# Side-chain changes in a nanobody against IalB

The target is the invasion associated locus B (IalB) protein from Alphaproteobacteria.

Target sequence: MKNYLTFFIFILILTFATSSYANVEMGKWNFIKEVDYCFIGSAPVETDLPESKQRGITYILVYRINKSKDAIVQIAAGYPYKKDQNVDVTIGNVQFDFYSDDDTAWSNDDNKVIFAMKKGIKLTVKGESSRGTKTTDIYTLKGFTAAYNQLFNDC

Starting nanobody, numbered sequentially along the chain: QVQLQESGGGLVQAGGSLRLSCAASGSTGSTFSMGWYRQAPGKQRELVAAIYFGTHIQYANSVKGRFTISRDNAANTVYLQMNSLKPEDTAVYYCNVAIFTGIGETEDYWGQGTQVTVSS

Predicted complex (target, then binder):
Amino acid sequence: MKNYLTFFIFILILTFATSSYANVEMGKWNFIKEVDYCFIGSAPVETDLPESKQRGITYILVYRINKSKDAIVQIAAGYPYKKDQNVDVTIGNVQFDFYSDDDTAWSNDDNKVIFAMKKGIKLTVKGESSRGTKTTDIYTLKGFTAAYNQLFNDC
Amino acid sequence: QVQLQESGGGLVQAGGSLRLSCAASGSTGSTFSMGWYRQAPGKQRELVAAIYFGTHIQYANSVKGRFTISRDNAANTVYLQMNSLKPEDTAVYYCNVAIFTGIGETEDYWGQGTQVTVSS
């Protein structure tokens, strides 16, 4: 008589190994059209926020106002940032200092940041809350250029 | 002005389920986010779940896999399905709607809150 238990165990192991990778890279860049402006936005695909800590809505946003030639980058970590400290934004080997305003972070040169985002694979945000909690959030840049083109083509 | 009407709270035994509803009136086309926050006695208000950028969803770590947020765009209503409730989920739950007001800015609107009590 065949040993169906041994055969079944081998099949189960192979099946589980091949099916475990669903949706790991779901960093979707959504396009939203409003009356006076349009934006694209995404959420982190990875974060190191301690399990015991809470945070508000965490995102990166790129928006365009009144068909402007230029777009603006905004980042939020879901907490008020520590005062007098820059928010570190890294794309590939290029680092940008964002300045904070309460719970949001902004660039002094959005065009340079966006140029790097079009060429990069991921964007890393290192921030510190007003309470001293440090976070590292990783955004995928897969799909960013296509979404960015919608700000201009569909707005 | 946005007005929020919450419903669905109450007393439930541990392991039970509740469904919260929040109907928003006044504005439908400028919504940044809709979601639920909670505040337990002696604790700060914390995010539970939110829908933003149209389809992105964020959950607090403590509720992932147990709570599901959803939205009915036609009714301008957000729901929170709370399953496998624990005593630690006992709190006042607040509906929140954030509306775009201009250049990268939002304005928050809050419900009055609804009590959820989970008995052991």

All structures and outcomes here are computed, not measured, with each effect judged by comparing modelled interfaces.

## Phe32Trp and Phe53Leu

Combining Phe32Trp in CDR1 with Phe53Leu in CDR2 gives a far poorer predicted binder than the starting design, which remains the incumbent. Originally, both phenylalanines rest on target Tyr59, and binder Phe53 also covers target Phe39, Gly41, Ser42 and Leu61. The mutant cannot be placed reliably, so its contacts offer no explanation.

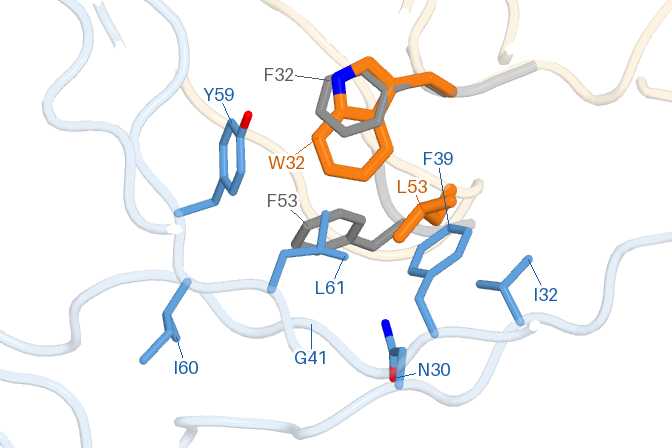
Phe32Trp and Phe53Leu laid onto the starting pose, with old side chains gray, new ones orange and target residues, including Phe39, Tyr59 and Leu61, blue. Dashes in these pictures mark polar contacts in a single prediction; the text counts only contacts that most of the models share.

## His56Asn

His56Asn, in CDR2, makes a better predicted binder and is carried forward. Histidine lies against target Lys28 and hydrogen-bonds to its backbone and to target Asn30. Asparagine keeps only the Asn30 bond. A smaller polar side chain may fit more easily here, but the contacts alone do not explain the gain.

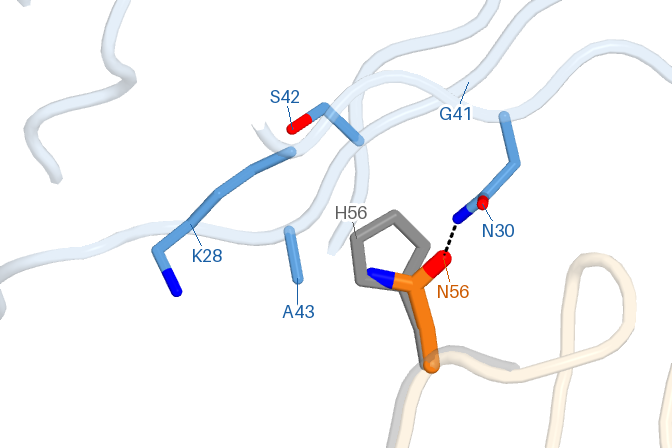
His56Asn near target Lys28 and Asn30, with the old binder laid onto the new pose.

## Ser33Lys

With Ser33Lys in CDR1, the nanobody is a much poorer predicted binder than the incumbent. Serine only grazes target Ile57, and the mutant has no dependable pose. A long, charged side chain is plausibly hard to accommodate beside that hydrophobic residue.

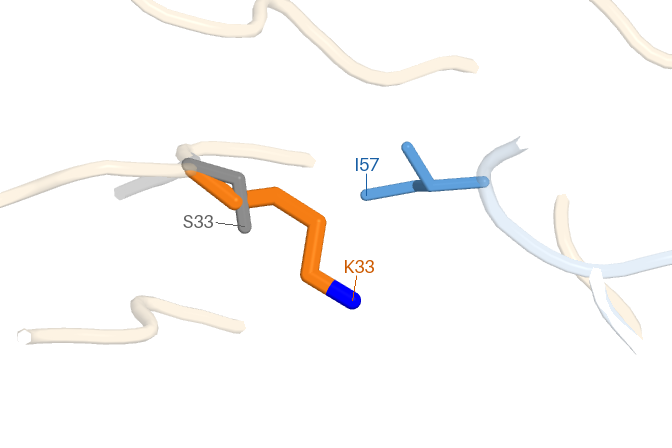
Ser33Lys superimposed on the incumbent's pose beside target Ile57.

## Gly26Trp and Gln58Met

Gly26Trp in CDR1 plus Gln58Met in CDR2 yields a comparable predicted binder, so the incumbent stays. Binder position 26 makes no consistent contact either way. Binder Gln58 hydrogen-bonds to the backbone of target Gly56 and Thr58, whereas methionine, in a shifted pose, lies along target Arg55, Gly56 and Ile57. Broader packing may offset the lost bonds.

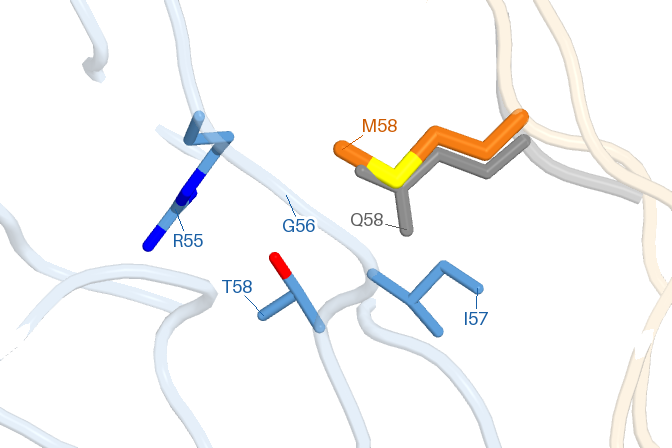
Gln58Met beside target Arg55, Gly56, Ile57 and Thr58.

## Gly54Ala and Gln58Arg

The CDR2 pair Gly54Ala and Gln58Arg produces a far poorer predicted binder. The nanobody docks differently, and its position 54 loses a light touch on target Ile32. Arginine gives up glutamine's bonds to the target backbone and merely brushes target Pro44 and Thr47. Either change could be responsible.

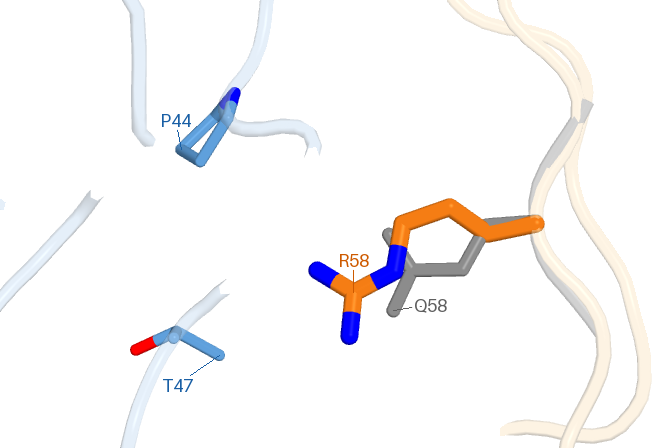
Gln58Arg near target Pro44 and Thr47, with the old binder laid onto the new pose.

## Gln58Asn

On its own, Gln58Asn makes a much poorer predicted binder. Asparagine keeps the amide but is one methylene shorter, and it finds no stable partner. The pose shifts, binder Leu47 and Ala50 both come off target Ile57, and Leu47 also leaves target Gly56. Glutamine's reach apparently helps hold this target loop against the nanobody, which fits with the similarly long methionine being tolerated.

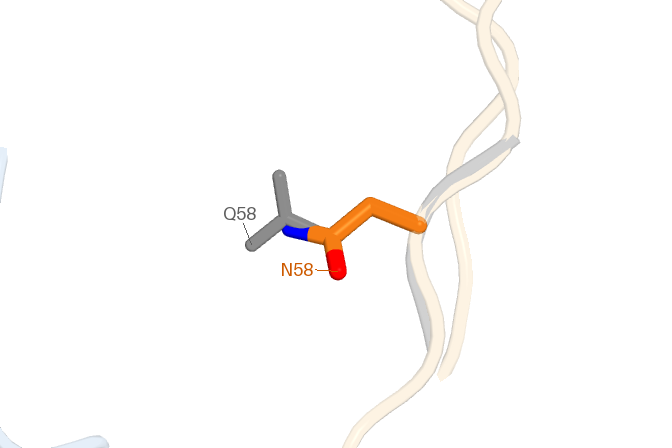
Gln58Asn with the old binder laid onto the new pose and no target residue close enough to draw.

## Tyr52Asp and Asn56Glu

The mutant carrying Tyr52Asp and Asn56Glu in CDR2 is a far poorer predicted binder. In the incumbent, Tyr52 sits on target Ala43 and Ile57 and bonds to the backbone of target Thr58, while binder Asn56 bonds to target Asn30. No reliable pose emerges for the mutant. Losing the ring could be costly, as could partly burying two carboxylates.

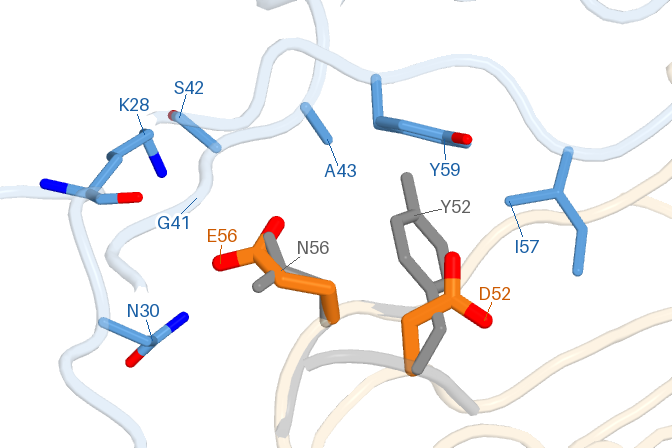
Tyr52Asp and Asn56Glu superimposed on the incumbent's pose near target Asn30, Ala43 and Ile57.

## Phe53Tyr

Phe53Tyr in CDR2 results in a much poorer predicted binder. Phenylalanine contacts target Gly41, Tyr59 and Leu61. Tyrosine keeps these and adds others, including hydrogen bonds to the backbone of target Ser42 and Ile60, but the pose shifts. The added contacts do not explain the loss; perhaps accommodating the hydroxyl spoils the overall fit.

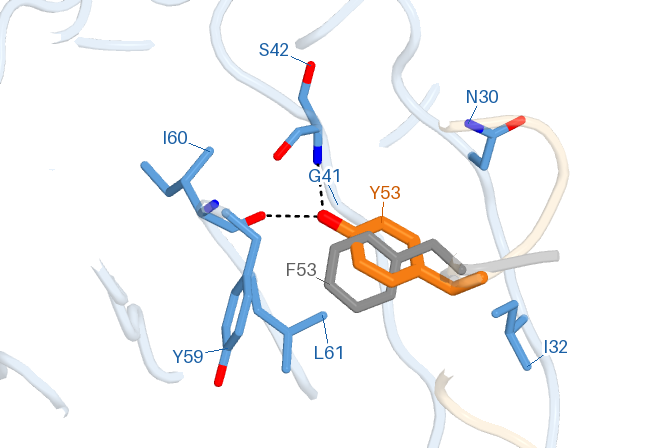
Phe53Tyr among target Gly41, Ser42, Tyr59, Ile60 and Leu61.

## Tyr52Phe and Phe53Leu

Together, Tyr52Phe and Phe53Leu give a better predicted binder, which becomes the incumbent. Binder Phe52 stays on target Ala43 and Ile57 without tyrosine's hydrogen bond. Binder Leu53 still meets target Gly41 and Tyr59, and its backbone bonds to target Asn30. As the pose adjusts, binder Asn56 loses its bond to that residue, while framework Asn61 gains one to the backbone of target Leu49. Trimmer nonpolar side chains may seat CDR2 better, though neither change can be credited alone.

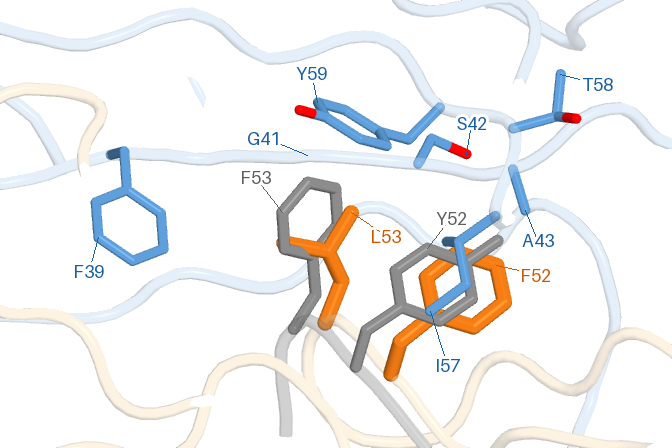
Tyr52Phe and Phe53Leu against target Gly41, Ala43, Ile57 and Tyr59.

## Phe52Ser and Leu53Ile

Changing the same positions again, with Phe52Ser and Leu53Ile, makes a poorer predicted binder. Both residues leave their former partners in a different pose: serine just reaches target Ile65, and isoleucine settles on target Tyr63, Ile65 and Trp106. Removing the ring may release CDR2 from its site, though isoleucine's branching near the backbone could also contribute.

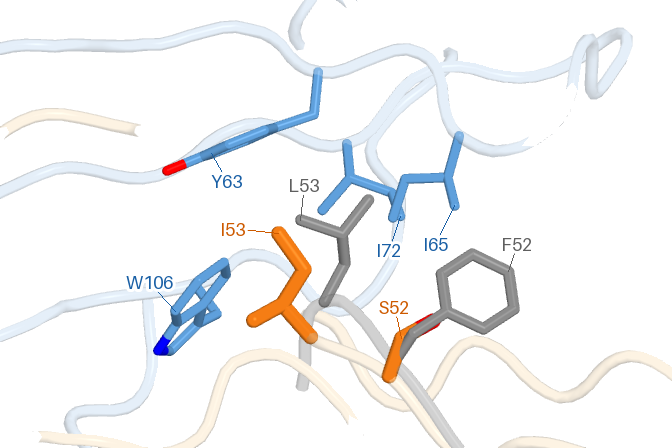
Phe52Ser and Leu53Ile near target Tyr63, Ile65 and Trp106, with the old binder laid onto the new pose.

## Gly54Lys

Gly54Lys in CDR2 leaves an about equally good predicted binder, and the incumbent stands. Glycine hardly contacts target Asn30, while lysine lies on target Ile32 and bonds to the backbone of target Phe31. Meanwhile, binder Leu53 loses target Tyr59, so gains and losses may cancel.

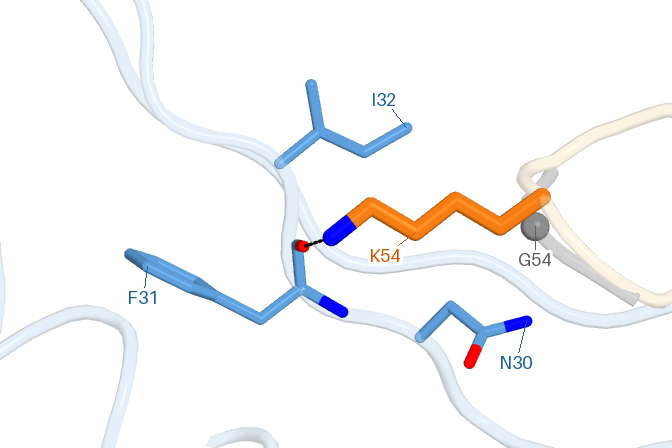
Gly54Lys beside target Asn30, Phe31 and Ile32.

## Phe32Val

The CDR1 mutant Phe32Val is a far poorer predicted binder. Phenylalanine spans target Ile57 and Tyr59, but valine reaches only Tyr59. CDR2 gains some contacts, yet binder Phe52 leaves target Ala43, and binder Leu53 loses target Asn30 and Tyr59. The phenyl ring seems both to cover hydrophobic surface and to help position the neighbouring loop.

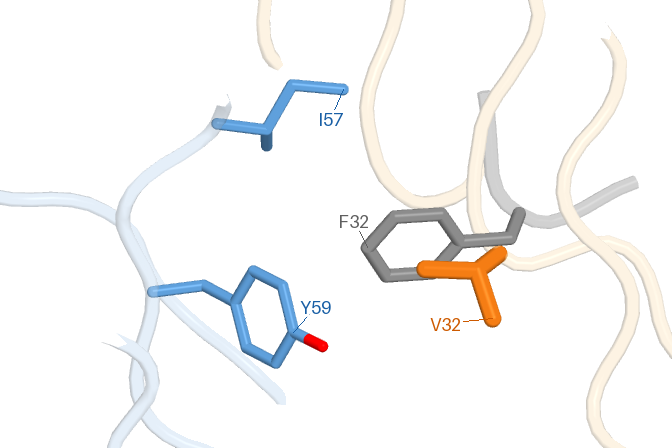
Phe32Val next to target Ile57 and Tyr59.

## Ser30Asn

Ser30Asn in CDR1 gives a similar predicted binder and is not kept. Serine hydrogen-bonds to target Glu34. Asparagine bonds to it through its own backbone, adds bonds to target Val35 and Asp36, and leans on target Tyr37, while framework Asn61 loses its bond. The new bonds may do little more than replace ones made with water.

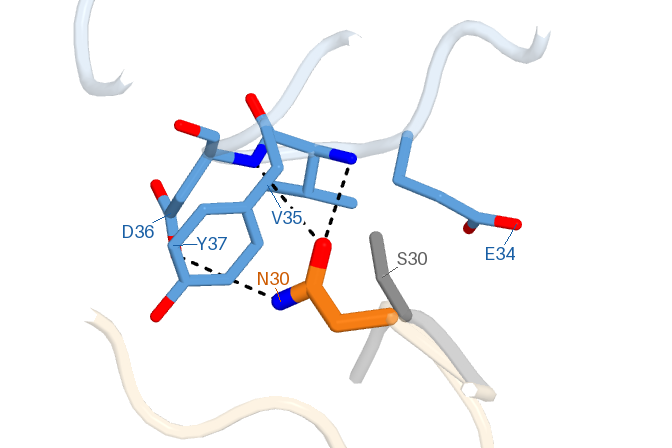
Ser30Asn near target Glu34, Val35, Asp36 and Tyr37, with the old binder laid onto the new pose.

## Phe52Leu and Gly54His

Pairing Phe52Leu with Gly54His in CDR2 produces a much poorer predicted binder. Leucine keeps target Ile57 but trades target Ala43 for Tyr59, which binder Leu53 no longer touches. Histidine rests on target Ile32. Binder position 52 may need a flat ring, although the histidine cannot be ruled out as the cause.

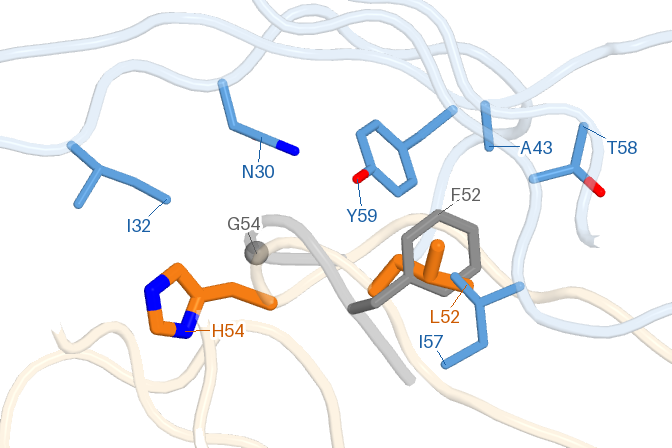
Phe52Leu and Gly54His among target Ile32, Ala43, Ile57 and Tyr59.

## Gly54Lys and Phe100Pro

When Gly54Lys is combined with Phe100Pro in CDR3, the mutant is a better predicted binder, and both changes are carried forward. Lysine again engages target Ile32 and the Phe31 backbone. Binder Phe100 contacts target Ile32 and Phe39, whereas proline contacts target Glu34 and Phe39. Binder Phe32 moves from target Ile57 onto Phe39 and Leu61, and binder Thr55 gains a bond to target Asn30.

Since Gly54Lys alone makes little difference, the gain appears to need proline, by itself or together with lysine. Proline may stiffen CDR3 or leave lysine more room at target Ile32.

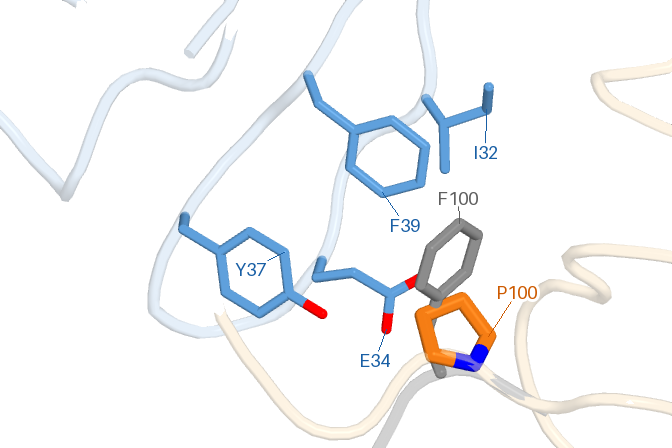
Phe100Pro beside target Ile32, Glu34, Tyr37 and Phe39.

## Phe32Tyr and Thr55Asn

Phe32Tyr in CDR1 with Thr55Asn in CDR2 makes a far poorer predicted binder. In a different pose, the ring leaves target Phe39, Tyr59 and Leu61 for target Tyr37 and Tyr63, and binder position 55 loses its bond to target Asn30. A hydroxyl may be unwelcome in the original hydrophobic patch, but the two effects cannot be separated.

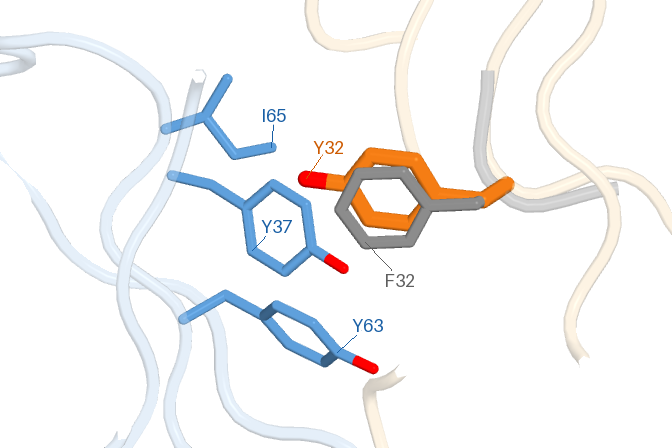
Phe32Tyr near target Tyr37, Tyr63 and Ile65, with the old binder laid onto the new pose.

## What IalB wants from a binder

The best design carries Tyr52Phe, Phe53Leu, Gly54Lys, His56Asn and Phe100Pro, and is a far better predicted binder than the start, with a confidently modelled interface.

Final sequence: QVQLQESGGGLVQAGGSLRLSCAASGSTGSTFSMGWYRQAPGKQRELVAAIFLKTNIQYANSVKGRFTISRDNAANTVYLQMNSLKPEDTAVYYCNVAIPTGIGETEDYWGQGTQVTVSS

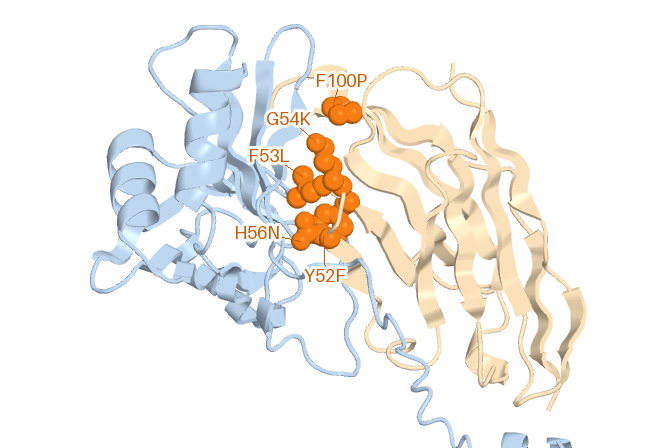
The final complex, with the target pale blue, the binder pale orange and side chains that differ from the start as orange spheres.

The predictions favor a nonpolar core: phenyl rings at binder positions 32 and 52 and leucine at 53, together covering target Phe39, Gly41, Ala43, Ile57, Tyr59 and Leu61. Binder position 58 suits a long, uncharged side chain such as glutamine, reaching the target's Gly56 to Thr58 loop.

Around that core, the favored design uses polar Lys54, Thr55 and Asn56 to bond along target Gly27 to Phe31. In CDR3, Pro100 meets target Glu34 and Phe39, and the unchanged Ile103 covers target Tyr37, Tyr63, Ile65 and Trp106.

In the binder, the predictions argue against valine at 32, lysine at 33, tyrosine at 53 and asparagine at 58. Every mutant lacking a ring at 52 also fares worse, though each carries a second change. Extra hydrogen bonds alone are a poor guide to predicted binding, especially when they come with a disturbed core.